# Fitting a minibinder to a Spiroplasma transposase-like protein

How can a small protein cover greasy side chains while accommodating the charged groups beside them? That is the problem at this largely helical site on a UPF0236 family transposase-like protein from an unclassified Spiroplasma.

Target sequence: MLKINNNVKTLENKHWFSLFATHKNMYTNKCEQLANEYEKLDEYLYKYHYRLKQGYKVVHFALRTIITIFGDVTFKRRRYKYWNQKSGKFEYVCLLDKEIGLLPKQRIYFDVQFKVLNLLGDGKRYRDVLDALNHCYISKASISSILNKYDIAEYFQLAEKETKTKIDVKNKDLYIRLLAKLIW

Starting binder, with 89 residues and three helices: SEEERRRRILERKLEQVRPTFRLMVEQYAKEEEDGDDERRITLEDFRDIVLIAVLIKKALKNGASEEKVLRIKGALHAFMQEMAEKFAQ

Here is the predicted structure of the unmutated complex.
């Protein structure tokens, strides 16, 4: 695996262009690696998930595409049919989607969502968020939808305090210790 | 029950978050001591794991729908994949 940070300071201009080509390949490989990891997890679920012993049956493989910071990731995973006693009818599910927390029809992966939240927490306007993420086809409505999905009053309060207090070595240590209190 | 299952999932996720935060603090301090020009663990990473922790703790306190549990699972899964990349170097 190529380590970008180790090479940047020592590269001549010719090596700099070669490094950019390597960066492109790393992102493409990252998308492929992620897709492969999801498909491996889907295979694991097919072999070992306890719901298979509860009468879940494979219907077919289905493709899904999500938008990540690295680009589009497309993977296939199994769709299952099961009897839902509470609804009194057969229902369908992709166990992989449940395992990795993908909602139905969700297109924007959580890495992009968290980047949006961080930019807003830094005081950026929606337009500035769209500009920073112009390689992702998101809209102002997408930004609003992301905000509505998260009960993040504490997150915005924390980000606002960070923005008003410039981060230096002393502030970084205090900030991290304050963050620890939110986790415990 | 389904409610109990969701609670157990959230508790396991919170127990995953806490050691991860400790490792991030250790790595962040190590990168400071080593004088690295480009940090792998960033303050943005700390904000992200805190957001996840806050979502988990609120869901445990207030009860969580299946949708909220899925959102937390997905957010943490994405975060842990990114952290695995940073720690593998």

All structures and outcomes here are computed predictions, unchecked by experiment. Each trial makes substitutions in the parent, the best binder so far.

## Trial 1: valine 50 to alanine, alanine 75 to methionine

Q: On helix 2, Val50 rests against target Leu179, Leu182 and Ile183. On helix 3, Ala75 meets target Phe110 and Phe114. What if the first shrinks and the second grows?

A: The design is predicted to bind far better and becomes the parent. Ala50 keeps only Leu179, while Met75 holds both phenylalanines and reaches target Tyr150. Methionine may fill an aromatic hollow while alanine eases crowding, but their contributions cannot be separated.

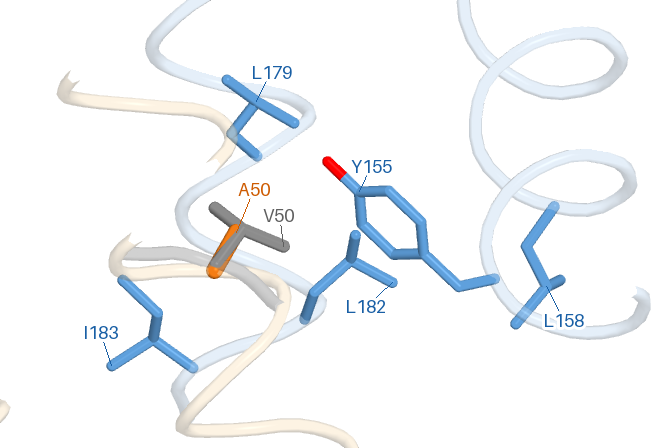
Valine 50 to alanine near target Leu179, Leu182 and Ile183, with the old side chain gray, the new orange and target residues blue. Only one of the repeated predictions is pictured each time, with dashes for its possible hydrogen bonds; a bond that most other predictions lack is treated as absent in the text.

## Trial 2: leucine 43 to tryptophan

Q: Leu43, on helix 2, touches target Lys172, Tyr175 and Ile176. How does a large aromatic fare here?

A: It is predicted to bind far worse, and the parent stays. No reliable pose emerges; tryptophan is plausibly too bulky to lie against this target helix.

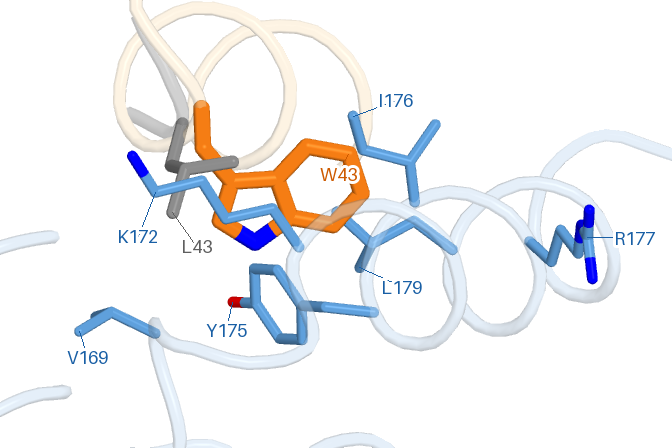
Leucine 43 to tryptophan, laid onto the parent's pose, near target Lys172, Tyr175 and Ile176.

## Trial 3: tyrosine 28 to glutamate

Q: Tyr28, on helix 1, lies against target Ile176. What follows when an acid replaces its ring?

A: The variant is predicted to bind far worse and is dropped. Its placement is uncertain, but a carboxylate would probably pay to shed water beside isoleucine, which offers no compensating hydrogen bond.

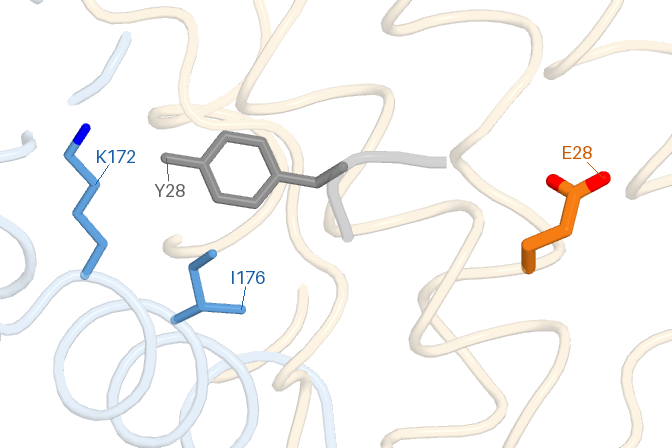
Tyrosine 28 to glutamate, laid onto the parent's pose, near target Lys172 and Ile176.

## Trial 4: valine 17 to arginine, lysine 58 to glycine

Q: Val17, on helix 1, grazes target Ile183. Lys58, on helix 2, forms salt bridges with target Asp151 and Glu154. What does replacing both do?

A: The pair is predicted to bind far worse and is discarded. No dependable pose is available. Glycine cannot form those bridges and tends to loosen helices, though arginine may share the blame.

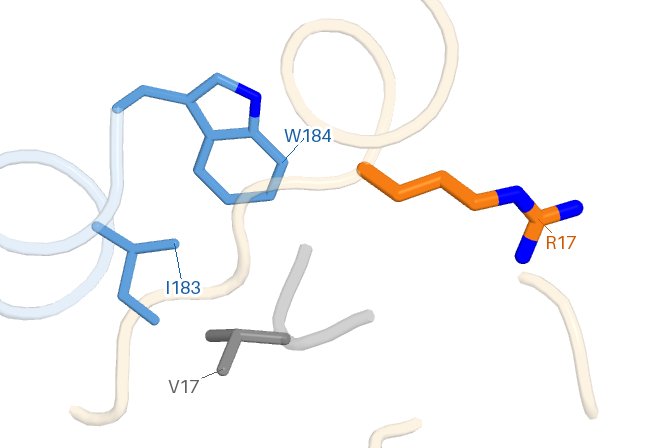
Valine 17 to arginine, laid onto the parent's pose, near target Ile183 and Trp184.

## Trial 5: arginine 71 to glutamate

Q: Arg71, on helix 3, leans on target Lys149 and Tyr150. What happens when its charge is reversed?

A: This design is predicted to bind better and becomes the parent. Glu71 forms a salt bridge with Lys149 and touches target Phe110. Trading neighbouring positive charges for an attractive pair is the likely benefit.

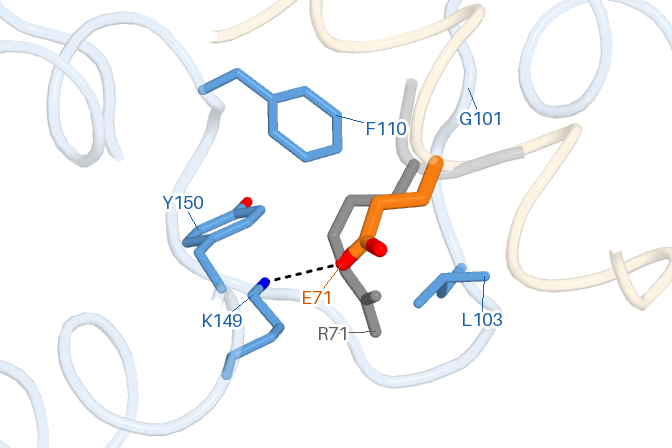
Arginine 71 to glutamate near target Phe110, Lys149 and Tyr150.

## Trial 6: arginine 18 to lysine, glutamate 67 to aspartate

Q: Arg18, on helix 1, touches target Trp184 and hydrogen-bonds to the Ile183 backbone. Glu67, on helix 3, meets target Leu103. What do substitutions that preserve charge do?

A: The variant is predicted to bind about as well, so the parent stays. Both packing contacts survive while the hydrogen bond disappears, suggesting that this bond contributes little.

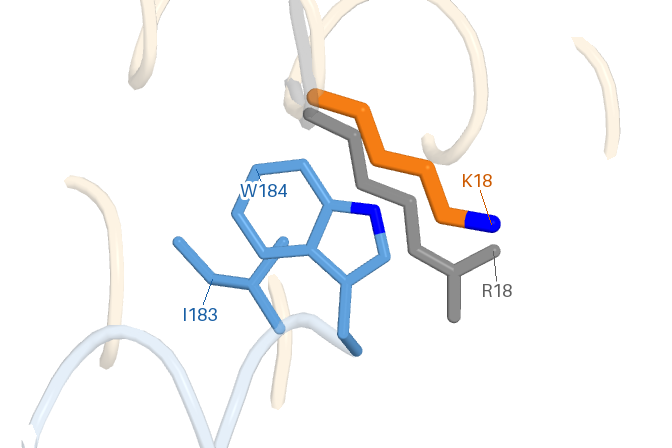
Arginine 18 to lysine beside target Ile183 and Trp184.

## Trial 7: phenylalanine 21 to methionine, leucine 55 to methionine, alanine 78 to leucine, phenylalanine 79 to tyrosine

Q: Phe21, on helix 1, spans target Ile176, Ala180, Ile183 and Trp184, and Leu55, on helix 2, meets target Tyr150. On helix 3, Ala78 touches target Tyr109 and Phe110, and Phe79 brushes target Phe114. How does this repacking fare?

A: It is predicted to bind far worse and is set aside. Met21 loses Ile176 and Ile183 but gains target Leu179; Leu78 adds target Asp111 and Phe114. Met55 keeps Tyr150, and Tyr79 makes no lasting contact. Crowding at position 78 is one possible cause.

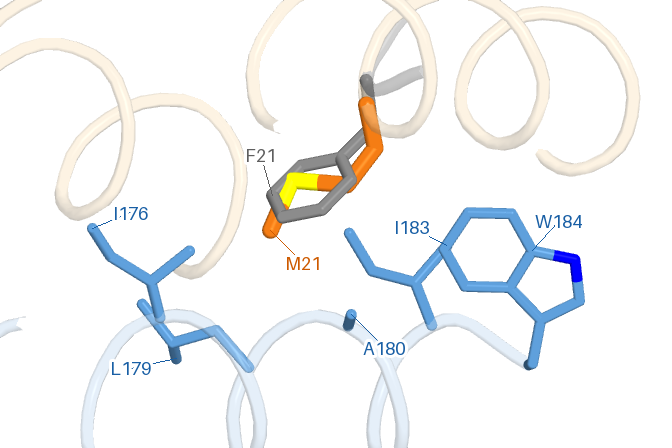
Phenylalanine 21 to methionine near target Ile176, Ala180, Ile183 and Trp184.

## Trial 8: arginine 18 to tyrosine, arginine 47 to leucine, aspartate 48 to serine, alanine 53 to phenylalanine

Q: On helix 2, Arg47 and Asp48 hydrogen-bond to target Asn118, and Arg47 pairs with target Asp122. Binder Arg18 and Ala53 contact target Ile183. What comes of fewer charges and more rings?

A: The result is predicted to bind worse and is not kept. Ser48 preserves its bond, and both new rings touch Ile183. Leu47 loses Asn118 and Asp122, and leaving those polar groups less well partnered may explain the decline.

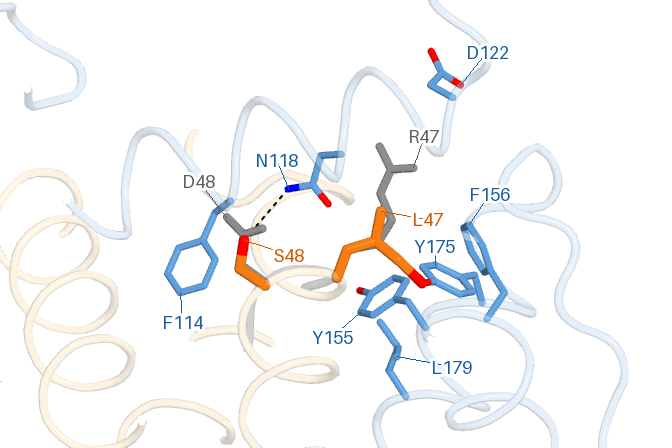
Arginine 47 to leucine and aspartate 48 to serine near target Phe114, Asn118 and Asp122.

## Trial 9: leucine 70 to proline, alanine 78 to leucine

Q: Leu70, on helix 3, nestles against target Lys98, Gly101 and Leu103, while Ala78 faces target Tyr109 and Phe110. How does the helix take these substitutions?

A: The design is predicted to bind far worse and is dropped. Pro70 loses steady contact, and Leu78 reaches target Asp111. Proline probably distorts the helix, and leucine may crowd the acid.

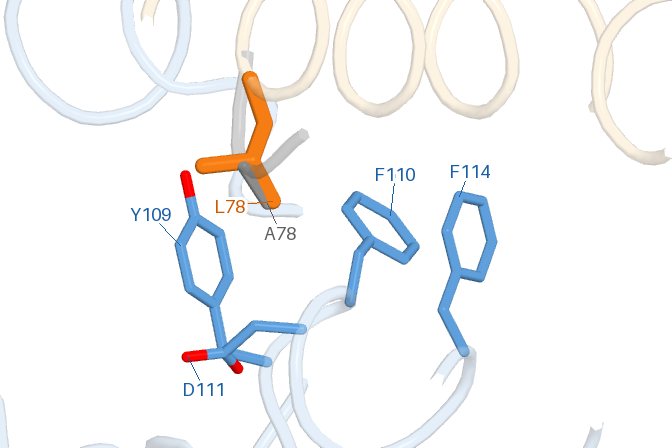
Alanine 78 to leucine near target Tyr109, Phe110 and Asp111.

## Trial 10: arginine 18 to lysine, isoleucine 41 to valine, leucine 51 to phenylalanine, leucine 55 to glutamine

Q: On helix 2, Leu51 touches target Phe114 and Ile152, and Leu55 touches target Tyr150. Binder Arg18 meets target Ile183 and Trp184, while Ile41, in a binder loop, has no regular partner. What does this combination do?

A: It is predicted to bind better, and all four substitutions carry forward. Phe51 sits among target Phe114, Tyr150 and Tyr155, while Gln55 only skims target Glu154. Lys18 keeps Trp184, and Val41 stays clear. Aromatic packing by Phe51 is a plausible reason, though it is not tested alone.

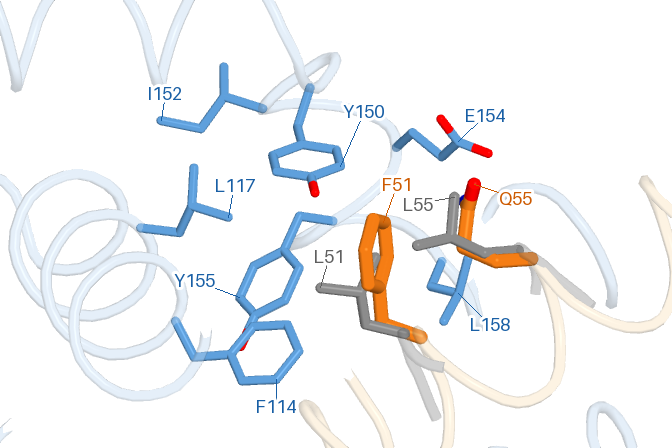
Leucine 51 to phenylalanine and leucine 55 to glutamine near target Phe114, Tyr150, Glu154 and Tyr155.

## Trial 11: tyrosine 28 to valine, phenylalanine 51 to alanine, isoleucine 52 to methionine, glutamate 71 to glutamine

Q: Binder Tyr28 covers target Ile176, binder Phe51 and Ile52 meet target Phe114, and Glu71 pairs with target Lys149. What if all four change?

A: The variant is predicted to bind far worse, so the parent stands. With no trustworthy pose, the cause is an inference: two rings and a paired charge vanish together.

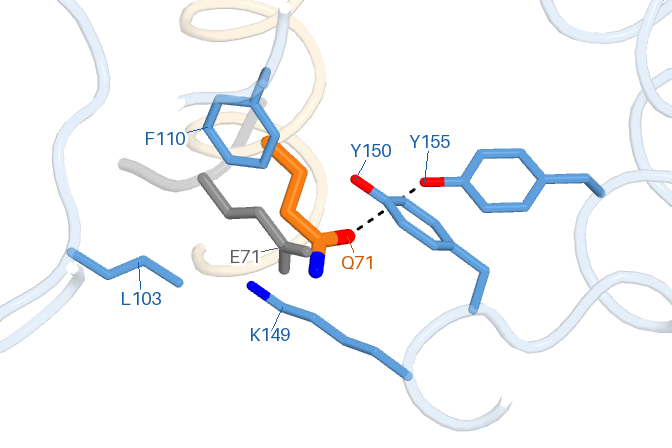
Glutamate 71 to glutamine, laid onto the parent's pose, near target Phe110, Lys149 and Tyr150.

## Trial 12: lysine 18 to arginine, alanine 50 to valine, methionine 75 to alanine, glutamine 81 to leucine

Q: Lys18 meets target Trp184, Ala50 meets target Leu179, and Met75 meets target Phe110 and Phe114. Gln81, on helix 3, touches target Leu34 and hydrogen-bonds to target Tyr38. How do three reversions and a new leucine fare?

A: The design is predicted to bind far worse and is discarded. Arg18 regains its backbone bond and Val50 touches more of the target, but Leu81 loses the Tyr38 bond. That loss, or undoing trial 1, may be responsible; wider contact need not mean better fit.

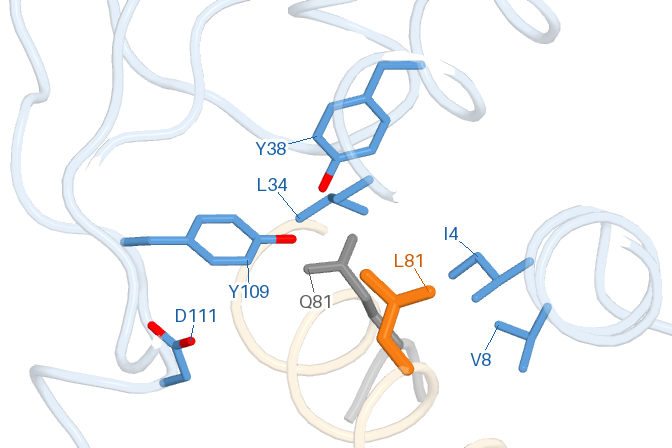
Glutamine 81 to leucine near target Leu34, Tyr38 and Tyr109.

## Trial 13: valine 17 to tyrosine, phenylalanine 46 to isoleucine, leucine 70 to asparagine, alanine 78 to tryptophan

Q: Val17 touches target Ile183, and Phe46, on helix 2, touches target Ile176. Leu70 lines the target's Gly101 loop, and Ala78 faces target Tyr109, Phe110 and Asp111. What does reshaping these contacts do?

A: This variant is predicted to bind far worse and is dropped. Trp78 adds target Phe114, while the other three barely reach the target, if at all. Lost hydrophobic packing and crowding by tryptophan could both contribute.

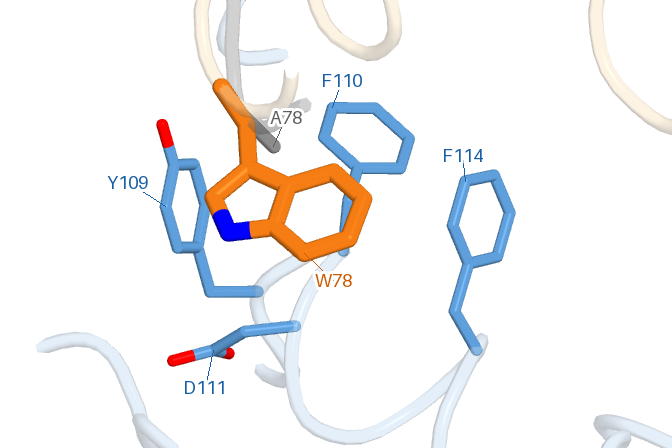
Alanine 78 to tryptophan near target Tyr109, Phe110, Asp111 and Phe114.

## Trial 14: glutamate 71 to aspartate

Q: Binder Glu71 touches target Phe110, pairs with Lys149 and hydrogen-bonds to Tyr150. How does a shorter acid compare?

A: It is predicted to bind worse, so glutamate stays. Asp71 keeps Phe110 and the salt bridge but loses the hydrogen bond, suggesting that reach matters alongside charge.

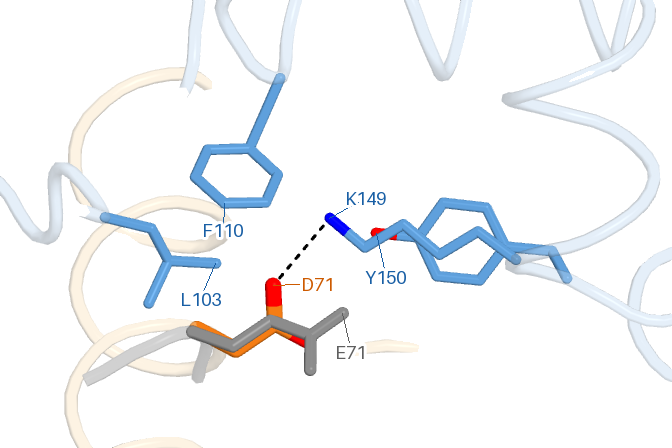
Glutamate 71 to aspartate near target Phe110, Lys149 and Tyr150.

## Trial 15: phenylalanine 21 to leucine, leucine 43 to serine, leucine 70 to methionine, lysine 73 to glutamine

Q: Binder Phe21 and Leu43 cover the target helix around Ile176. On helix 3, Leu70 lines the target's Gly101 loop, and Lys73 hydrogen-bonds to the backbone of target Lys98. What is the net effect of replacing them?

A: The variant is predicted to bind much like the parent, which stays. Met70 keeps most loop contacts, and Gln73 bonds to the backbone of target Glu99. Leu21 retains only target Leu179, and Ser43 almost loses contact. The contacts do not explain why these losses cost so little.

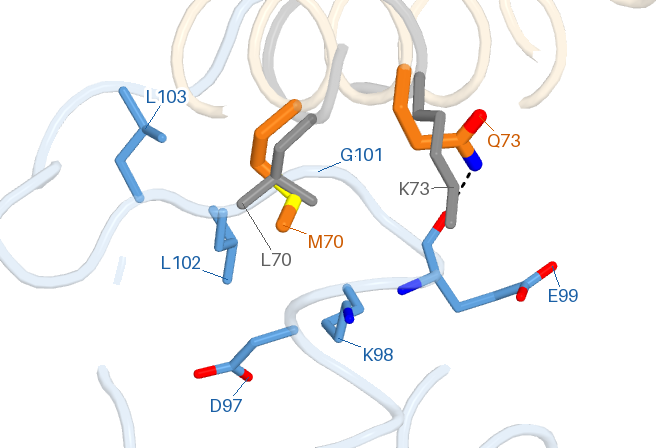
Leucine 70 to methionine and lysine 73 to glutamine near target Lys98, Glu99, Gly101 and Leu103.

## Trial 16: lysine 18 to methionine, phenylalanine 46 to tyrosine, valine 54 to isoleucine, glutamine 81 to methionine

Q: Binder Lys18, Phe46 and Val54 touch target Trp184, Ile176 and Leu182 respectively, and Gln81 bonds to target Tyr38. Where do these substitutions lead?

A: The design is predicted to bind worse and is set aside. Met18 adds target Ile183, Tyr46 moves to target Leu179, and Ile54 moves to target Leu158. Met81 loses the Tyr38 bond, a possible cause shared with trial 12.

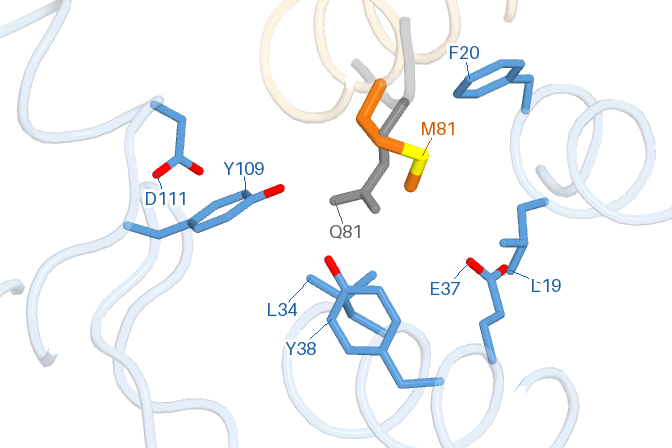
Glutamine 81 to methionine near target Leu34 and Tyr38.

## Trial 17: phenylalanine 21 to alanine, methionine 75 to isoleucine, alanine 78 to glycine, glutamate 85 to serine

Q: Phe21 covers the target's last helix. On helix 3, Met75 and Ala78 meet target Phe110, and Glu85 pairs with target Lys30. What do mostly smaller side chains do?

A: The variant is predicted to bind far worse and is not kept. The pose shifts, Ala21 and Gly78 make only glancing contacts, and Ser85 loses the salt bridge, although Ile75 keeps its partners. Thinner packing and a more flexible helix are likely contributors.

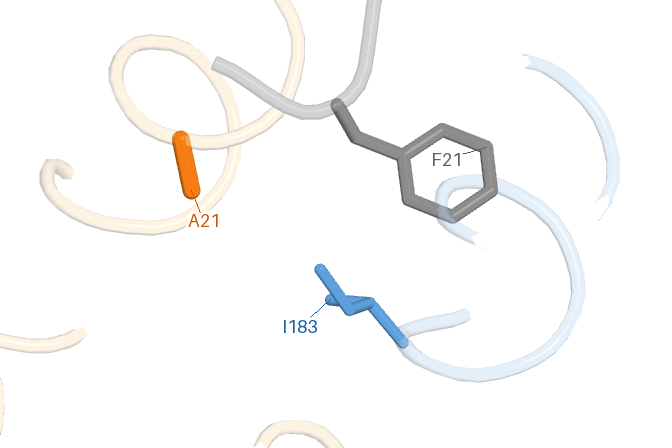
Phenylalanine 21 to alanine near target Ile183, with the parent laid onto the new pose.

## What the predictions favor

The best design comes from trial 10, retains the substitutions of trials 1 and 5, and is predicted to bind far better than the start.

Final sequence: SEEERRRRILERKLEQVKPTFRLMVEQYAKEEEDGDDERRVTLEDFRDIAFIAVQIKKALKNGASEEKVLEIKGMLHAFMQEMAEKFAQ

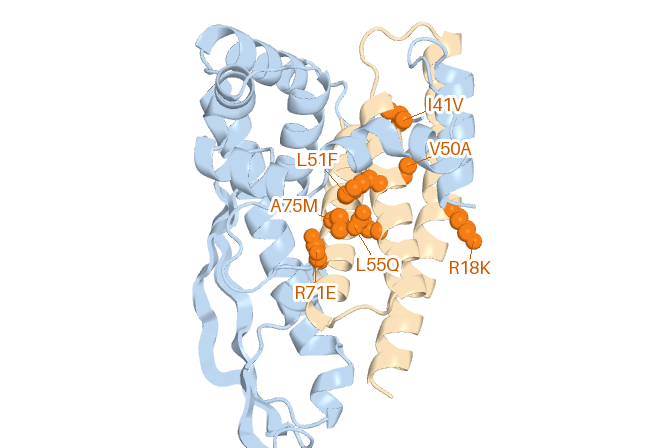
The final complex, with the target pale blue, the binder pale orange and side chains that differ from the start as orange spheres.

The predictions favor hydrophobic packing on the target's aromatic cluster of Phe110, Phe114, Tyr150 and Tyr155. Binder Phe51 and Met75 supply it, although each arrives with other substitutions. Along the target's last helix, the favored binder places Tyr28 against target Ile176, a small Ala50 against target Leu179, and a sizeable nonpolar residue at position 21.

Among polar positions, the clearest preference is binder Glu71, which reaches both target Lys149 and Tyr150. Combined substitutions also suggest keeping binder Arg47, Lys58 and Gln81 for their polar partners.

The predictions disfavor tryptophan at binder position 43 and glutamate at 28. Less certainly, they argue against bulk in place of Ala78, and against proline or glycine within the contacting helices.